# Designing an antibody Fv against eukaryotic ribosomal protein L15

The target is ribosomal protein L15: MGAYTYVSELWRKKQSDVMRFLQRVRCWEYRQLPSIVRVTRPTRPDKARRLGYKAKQGYVVYRVRVKRGGRKRPVPKGIVYGKPTNQGVTQLKFQRSKRSVAEERAGRKLGGLKVLNSYWINEDSTYKYYEVILIDAAHAAVRNDPRINWICNPVHKHRELRGLTSAGKKNRGLQGKGHLHHKQRPSRRATWKRNQTLSLRRYR

The starting Fv, with heavy (H:) and light (L:) chains each numbered sequentially: VH: QVQLQESGAELVRPGASVKLSCKASGYTYEFTIDNWVKQRPGQGLEWIGNISPDYGYANYNQKFKDKATLTVDKSSNTAYIQLSSPTSEDSAVYYCTRWEFIFDYWGQGTTLTVSA VL: DIQLTQSPALMSASPGEKVTMTCSASSSADLSYWYQQKPRSSPKPWIYLGYKLASGVPARFSGSGSGTSYSLTISSMEAEDAATYYCQQLYGDGTTFGGGTKLELK

The predicted pose of the binder on its target:
């Protein structure tokens, strides 16, 4: 009970200070383990439930760490020919979120499972840590549950690779109508409607 | 409260593989890491490596990577360190420790003597 | 990889004297710990996280520091405080111990 006594003392002092200490300790513990590891229970049960997790057979959660930072252009000695605006090597950015990378890596390692969703749990100066919810489509508890059996259909293979998870949809501009929607404008339907309008211009 | 019980003192010949054990009891957290620490007579502490009891995944100090092998038996809650090809430099007290959250708990130490 | 240097390696103090010892690292540590070891005994956890006293540690002990430098201070030396003190820092996927500071009673 030594660890329980310590945690109780921290909670009596300040809740935000305790959370900062817990984050540092958790990050060190995560670094002692592999980059992709099964977690018996979600670290954030409330967040996992909001994303569709249920505590039943067929639902698994994996922790994935992804290294922080941008992309570096893979050129020898930093040599890039062309106009000065095209000569960047450092300060380049990857086009997807680290969360989508975490989903992809978990799905690739666990090819028999379907990626449902993911969430952030922690980060340090080197890594960002995510938990990825995966579903075992072969499990009877999943196939007989009307809330989740849709994922068993072949159309949902490799959702994380096709940008169909919430992380992928966010990157594609599909999560709303605001300023983040620009990537999807004009919609395929809007484009089709514009193309069906007859133009009677005499001169083009 | 966590308690660690290490195996008894060992006397071995050079080159004869030896395995030390550390049995744990009374713990409450899901994240645990078992460490092994070496202390030669009159000298300081050296970290050998650690192992996760839940996953069996080990990390080693580079100095000991070819000397020590860490294993765990989760059903008996016992961690092991096996020393290959021991020499007189391996004569020391070997401590096991268990990290639970921010706390670490220490065993009593196992004295290993390697005599020619 | 990380090198810990404890200073001084050996020191003496009279009863009632303020004692300070330090632990310096070659790079910044994630977490820092202190241990007390008396002869023929296993090391005992003394200070957690660089500042939090372990159970049973007298209030005259304190810890401070951050990043690459940590210190242990005894506000008023007592005879029972004579021991060897080790620092430990956690980093990456491992840990390192300092060489120790032996504290003797004058």

All structures and outcomes here are computed predictions, and none has been confirmed by experiment.

## Isoleucine in place of H:Tyr57

The interface with the target is predicted to be less stable with isoleucine in place of H:Tyr57. The tyrosine, in CDR-H2, lies against Leu33 and Pro34 in a loop of the target (unprefixed residues are always the target's). The variant cannot be placed reliably, so we have no new contacts to inspect. A short, branched side chain may cover that loop less well than a flat ring. The starting design remains the baseline.

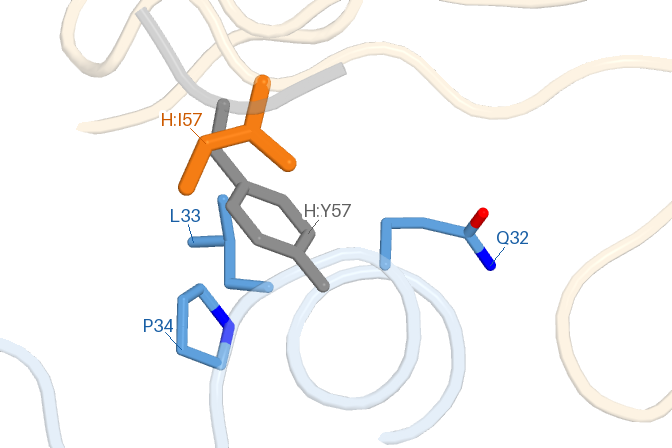
Isoleucine in place of H:Tyr57 near Gln32, Leu33 and Pro34, with the old side chain gray, the new one orange and target residues blue. Only one of the repeated predictions is pictured each time, with dashes for its possible hydrogen bonds; the text goes by what most predictions agree on, which may be fewer bonds.

## Arginine in place of L:Leu49

Of the baseline and the variant with arginine in place of L:Leu49, the better predicted binder is the variant. Both side chains pack from CDR-L2 against Phe21 on the target's helix, which arginine can do with its long aliphatic stem. The pose also shifts: L:Leu31 reaches Phe21, and L:Asp30 gives up its salt bridge to Arg31 and rests against Arg24. The gain may owe more to this reseating than to the arginine's own contact. The variant becomes the baseline.

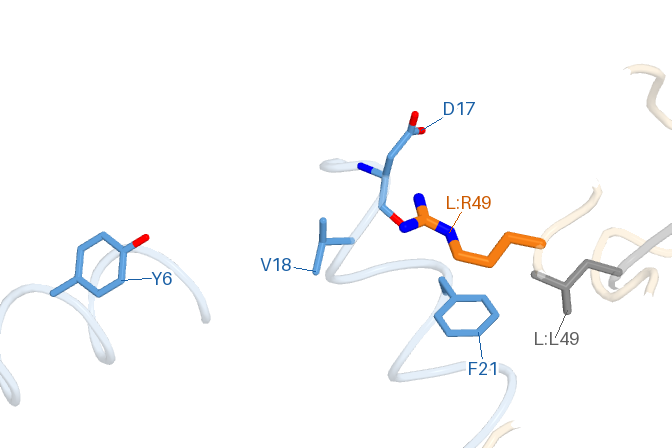
Arginine in place of L:Leu49, with Tyr6, Asp17, Val18 and Phe21.

## Glycine in place of H:Glu30, leucine in place of L:Arg49, phenylalanine in place of L:Lys52, arginine in place of L:Asp93

Introduced into the baseline, these four replacements produce a predicted gain in binding. The most visible change is in CDR-L2, where L:Lys52 has no lasting contact but phenylalanine packs against Tyr6, Leu10, Lys13 and Phe21, a largely nonpolar patch that suits a ring. The restored L:Leu49 still meets Phe21, and H:30 makes no stable contact with either side chain. L:Asp93 only grazes Trp28, Arg31 and Gln32, while its successor sits near Arg65, a pairing of like charges that hardly explains a gain.

The pose moves again. H:Phe31 picks up Glu29, H:Ile33 picks up Trp28, and H:Ile102 takes over Val25 from H:Phe101. H:Tyr55 leaves Val37, and H:Trp99 loses a hydrogen bond to Glu29. We cannot credit any one replacement, and all four go forward.

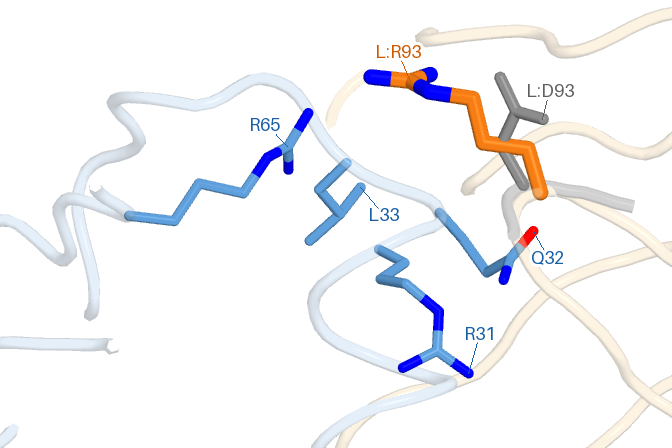
Arginine in place of L:Asp93 near Arg31, Gln32, Leu33 and Arg65, with the old binder laid onto the new pose.

## Leucine in place of H:Ile102, proline in place of L:Leu31, phenylalanine in place of L:Tyr48 and of L:Ser55

The model reports impaired binding for this set. In the baseline, H:Ile102 packs against Tyr6 and Val25, L:Leu31 against Arg24 and Val25, and the framework residue L:Tyr48 against Tyr6. None of their successors keeps a steady hold, and L:55 has none before or after. L:Asp30 gains a salt bridge to Arg24, apparently too little to offset the combined loss of packing. The baseline stays.

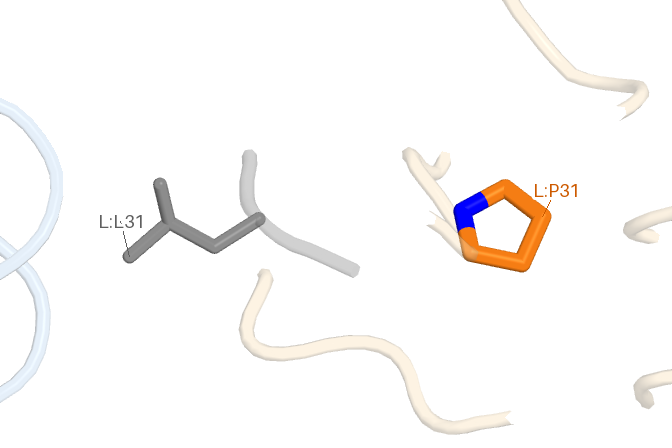
Proline in place of L:Leu31, with the old binder laid onto the new pose and no target residue near enough to draw.

## Valine in place of H:Tyr55, phenylalanine in place of L:Leu90, glycine in place of L:Arg93, threonine in place of L:Gly94

What these replacements do, basically, is reduce predicted binding sharply, and no trustworthy pose emerges. H:Tyr55 normally packs against Leu33 and hydrogen bonds to the backbone of Arg38, and valine has neither its reach nor its hydroxyl. In CDR-L3, L:Leu90 rests on Trp28, L:Arg93 lies near Arg65, and the backbone of L:Gly94 hydrogen bonds to Trp28 and Gln32. A branched residue could distort that backbone, but with both chains altered the cause stays open. Nothing is carried forward.

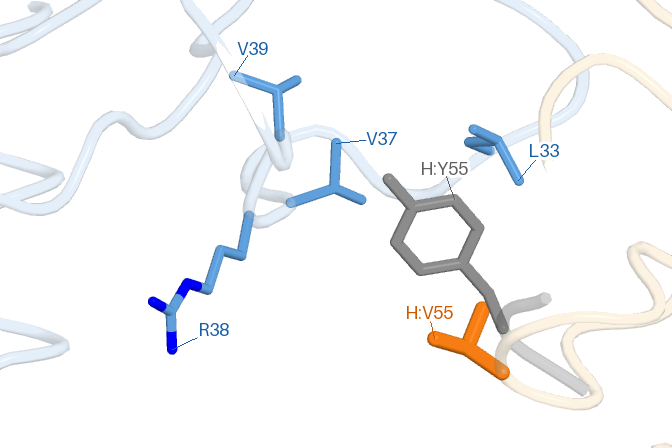
Valine in place of H:Tyr55 near Leu33, Val37 and Arg38, with the variant laid onto the earlier design's pose.

## Phenylalanine in place of H:Tyr57, histidine in place of L:Arg93

The modelled interface after these two replacements is much less stable. The contacts do not say why. Phenylalanine covers Gln32, Leu33 and Pro34 just as the tyrosine does, and histidine exchanges the like-charge approach to Arg65 for a hydrogen bond to the backbone of Arg31. Either the tyrosine's hydroxyl or the arginine may matter in a way the contacts miss, and the baseline keeps both.

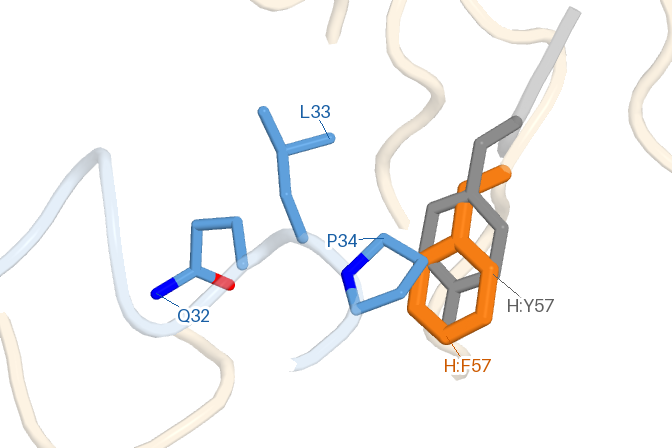
Phenylalanine in place of H:Tyr57, with Gln32, Leu33 and Pro34.

## Glutamine in place of H:Tyr55, tryptophan in place of L:Arg93

Between this variant and the baseline, the better predicted binder is the baseline, by a wide margin. The variant finds no dependable pose. Glutamine can donate a hydrogen bond, but it may not reach the Arg38 backbone, and it has no ring to lay on Leu33. Tryptophan meanwhile puts a rigid, bulky group where a flexible arginine approached Arg65. Either could be responsible, and neither is kept.

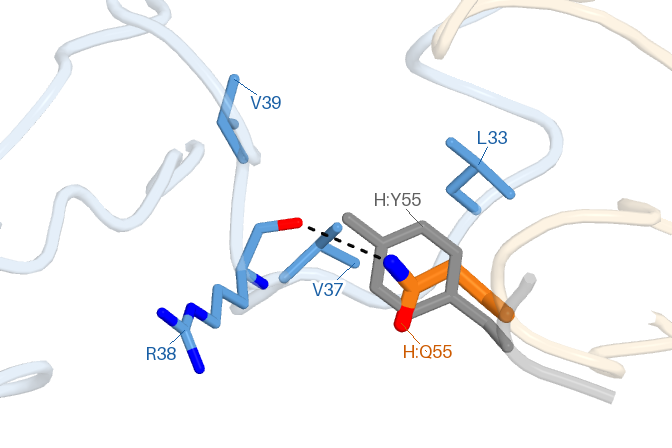
Glutamine in place of H:Tyr55, with Leu33, Val37, Arg38 and Val39.

## Leucine in place of H:Phe31, histidine in place of H:Tyr55, tryptophan in place of H:Tyr57, aspartate in place of H:Asn59

Together these replacements produce a large loss in computed binding, with no reliable placement. In the baseline, the rings of H:Phe31, H:Tyr55 and H:Tyr57 gather around Leu33, with H:Phe31 also touching Glu29, and every one of them changes size here. H:Asn59 hydrogen bonds to the backbone of Gln32, and aspartate lacks its amide donor. The fit around this loop is probably upset in several places, so the baseline stands.

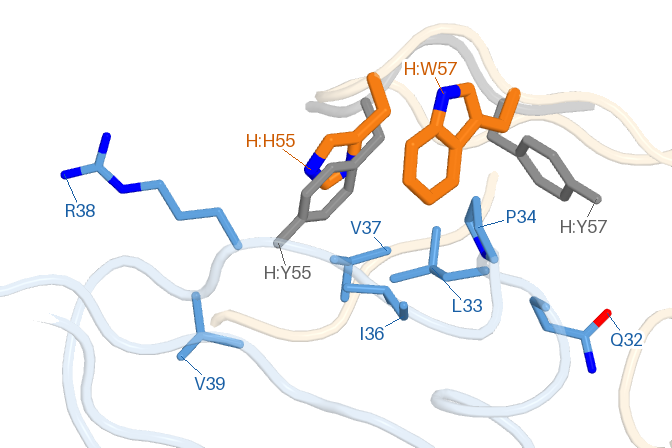
Histidine in place of H:Tyr55 and tryptophan in place of H:Tyr57 near Gln32, Leu33, Pro34 and Arg38, with the variant laid onto the earlier design's pose.

## Leucine in place of H:Ile33, tyrosine in place of L:Leu53

For this pair the model gives essentially unaltered binding. Leucine packs against Trp28 and Gln32 as the isoleucine does, suggesting that this CDR-H1 site accepts either shape of medium aliphatic side chain. L:Leu53 only brushes Tyr6, so little is lost when tyrosine makes no lasting contact. L:Leu31 gains Phe21 without evident benefit, and the baseline is retained.

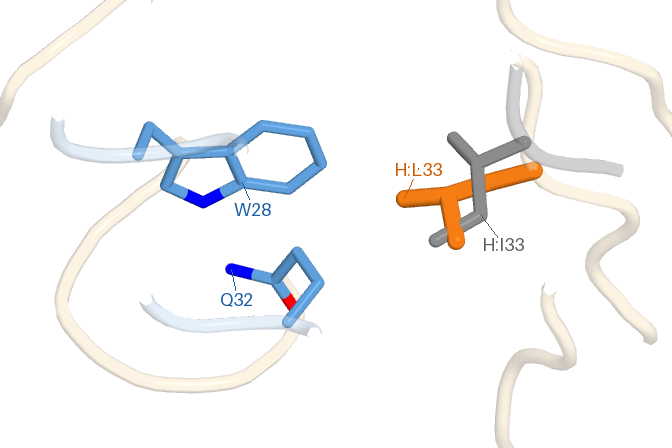
Leucine in place of H:Ile33, with Trp28 and Gln32.

## Leucine in place of H:Phe103, proline in place of L:Tyr48, histidine in place of L:Arg93, glutamine in place of L:Gly94

The net effect of these replacements is to cut predicted binding steeply, leaving the pose uncertain. In the baseline, H:Phe103 packs against Gly2, Ala3 and Tyr6, and L:Tyr48 also meets Tyr6. Both rings are removed, and proline may disturb the framework as well. CDR-L3 again loses the arginine near Arg65 and the glycine whose backbone binds Trp28 and Gln32. These effects cannot be separated, and the variant is dropped.

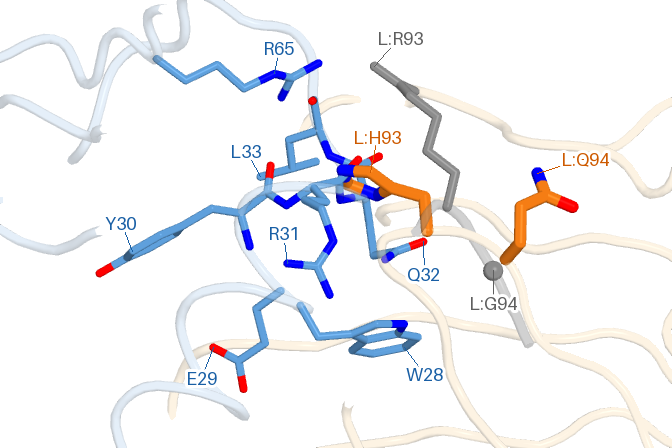
Histidine in place of L:Arg93 and glutamine in place of L:Gly94 near Trp28, Arg31, Gln32 and Arg65, with the variant laid onto the earlier design's pose.

## Phenylalanine in place of L:Leu31, leucine in place of L:Tyr48

With these two replacements, the predicted interface is about as stable as before. Phenylalanine in CDR-L1 keeps Val25 and trades Arg24 for Trp28, so the helix stays covered by a hydrophobic side chain. Leucine at L:48 lets go of Tyr6, which suggests that this contact is dispensable. Elsewhere H:Phe31 gains Gln32 and H:Tyr55 gains Val37, while H:Ile102 loses Val25. The baseline is unchanged.

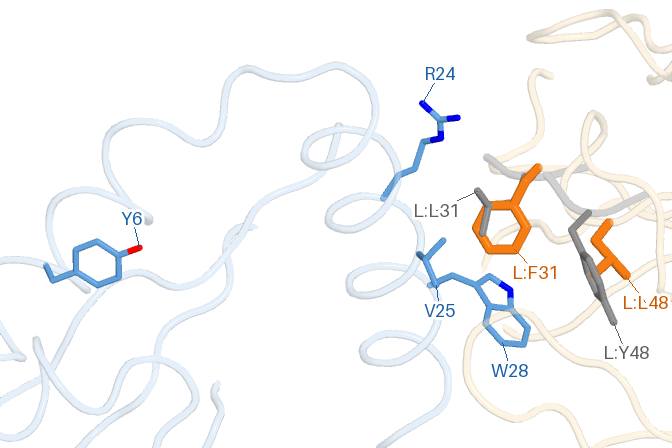
Phenylalanine in place of L:Leu31 and leucine in place of L:Tyr48, with Tyr6, Arg24, Val25 and Trp28.

## Serine in place of H:Gly56

Of the baseline and the variant with serine in place of H:Gly56, neither is clearly the better predicted binder. The position lies between the contacting tyrosines of CDR-H2, yet neither glycine nor serine engages the target. The loop seems to have room for a small side chain and nothing to gain from it, so glycine stays.

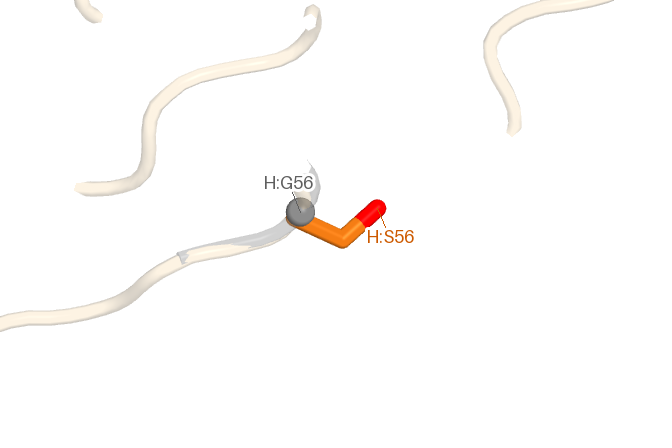
Serine in place of H:Gly56, with no target residue close enough to draw.

## Proline in place of H:Ile102, glutamine in place of L:Thr95

Added to the baseline, this pair produces a gain in modelled binding, although neither new side chain holds the target. Proline gives up the isoleucine's packing against Tyr6 and Val25, and L:95 stays out of contact. Elsewhere, H:Phe101 gains Phe21, H:Phe31 gains Gln32 and H:Tyr55 regains Val37, while L:Leu31 loses Arg24 and L:Tyr51 loses Phe21.

Proline restricts the backbone and may set CDR-H3 in a useful shape, but that is an inference, and the glutamine may contribute. The result also cautions against blaming the earlier leucine variant's decline on lost contacts at H:102 alone. Both replacements enter the baseline.

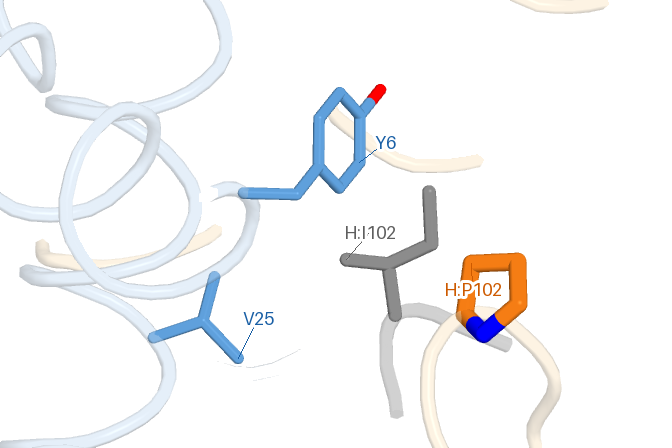
Proline in place of H:Ile102, with Tyr6 and Val25.

## Leucine in place of H:Phe31, phenylalanine in place of H:Trp99

The prediction for these two replacements is severely impaired binding. H:Phe31 spans Glu29, Gln32 and Leu33, whereas leucine reaches only Leu33. H:Trp99, in CDR-H3, covers Trp28 and Glu29, and phenylalanine keeps only Trp28. Both smaller side chains thus withdraw from Glu29, which suggests that broad rings are useful at this end of the helix, though we cannot apportion the loss. The baseline holds.

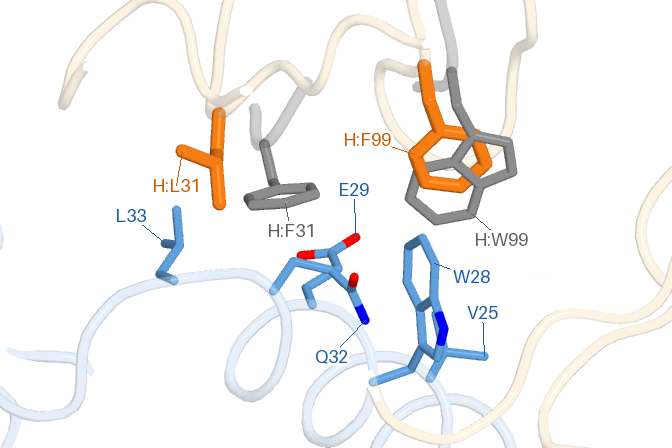
Leucine in place of H:Phe31 and phenylalanine in place of H:Trp99, with Trp28, Glu29, Gln32 and Leu33.

## Arginine in place of H:Tyr57, valine in place of L:Leu90

In essence, these replacements weaken predicted binding greatly, and the model settles on no convincing pose. Arginine substitutes a flexible, charged chain for the ring over Gln32, Leu33 and Pro34, on a target already rich in positive charge. Valine is shorter than L:Leu90 and may fall short of Trp28. Both are plausible causes, and neither replacement is adopted.

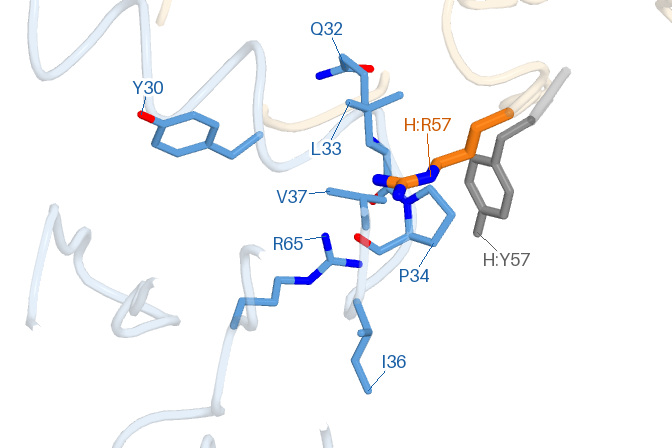
Arginine in place of H:Tyr57 near Gln32, Leu33, Pro34 and Arg65, with the variant laid onto the earlier design's pose.

## Lysine in place of H:Phe31, histidine in place of H:Trp99, tryptophan in place of L:Ala29, phenylalanine in place of L:Leu90

The computed interface after these four replacements is far less stable, with no credible pose. Lysine and histidine offer less nonpolar surface than the rings that cover Trp28, Glu29, Gln32 and Leu33, and any pairing of lysine with Glu29 does not rescue the variant. The light chain gains bulk where L:Ala29 skims Arg24 and L:Leu90 meets Trp28, which could cause crowding. The baseline stays.

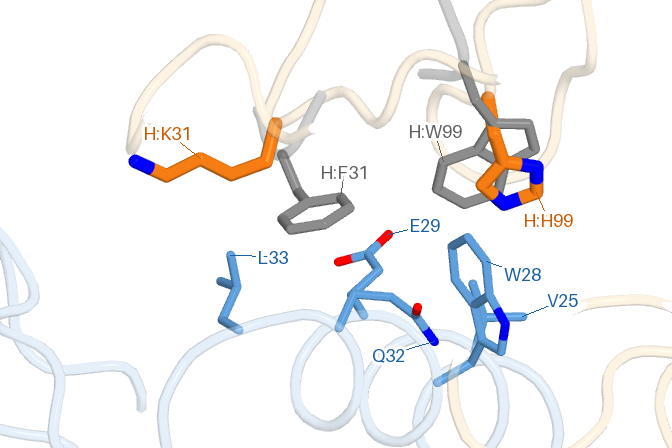
Lysine in place of H:Phe31 and histidine in place of H:Trp99, with Trp28, Glu29, Gln32 and Leu33.

## The final design and what the target wants

The best design overall is the baseline that acquired H:Pro102 and L:Gln95: VH: QVQLQESGAELVRPGASVKLSCKASGYTYGFTIDNWVKQRPGQGLEWIGNISPDYGYANYNQKFKDKATLTVDKSSNTAYIQLSSPTSEDSAVYYCTRWEFPFDYWGQGTTLTVSA VL: DIQLTQSPALMSASPGEKVTMTCSASSSADLSYWYQQKPRSSPKPWIYLGYFLASGVPARFSGSGSGTSYSLTISSMEAEDAATYYCQQLYGRGQTFGGGTKLELK

It also carries H:Gly30, L:Phe52 and L:Arg93. It is predicted to bind far better than the start, with moderate confidence in the interface.

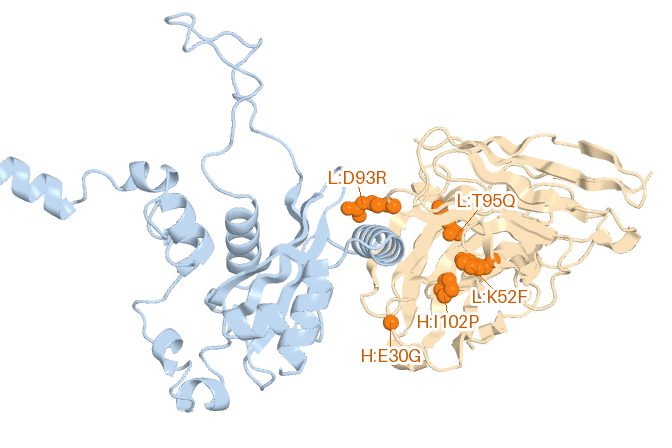
The final complex, with the target pale blue, the binder pale orange and side chains that differ from the start as orange spheres.

The predictions favor hydrophobic cover along the target's helix: H:Phe101, L:Leu31 and L:Leu49 around Phe21 and Val25, and H:Trp99, H:Ile33 and L:Leu90 on Trp28. Around Leu33 they favor the rings of H:Phe31, H:Tyr55 and H:Tyr57. Hydrogen bonds converge on Gln32 from H:Asn50, H:Asn59 and the backbones of L:Gly92 and L:Gly94, while H:Tyr55 binds the Arg38 backbone and L:Asp30 pairs with Arg31.

There appears to be latitude at H:33, H:56, L:31 and L:49. H:Pro102 and L:Phe52 arrive in improved variants, though neither is tested alone or appears among the final main contacts. L:Arg93 seems worth keeping despite its proximity to Arg65, since every variant that removes it fares much worse, always alongside other changes.

The predictions argue against shrinking or replacing the rings at H:31, H:55, H:57 and H:99, resizing L:Leu90, or adding a side chain at L:Gly94. Of these, only H:Tyr57 is tested on its own, so the other warnings rest on combined replacements.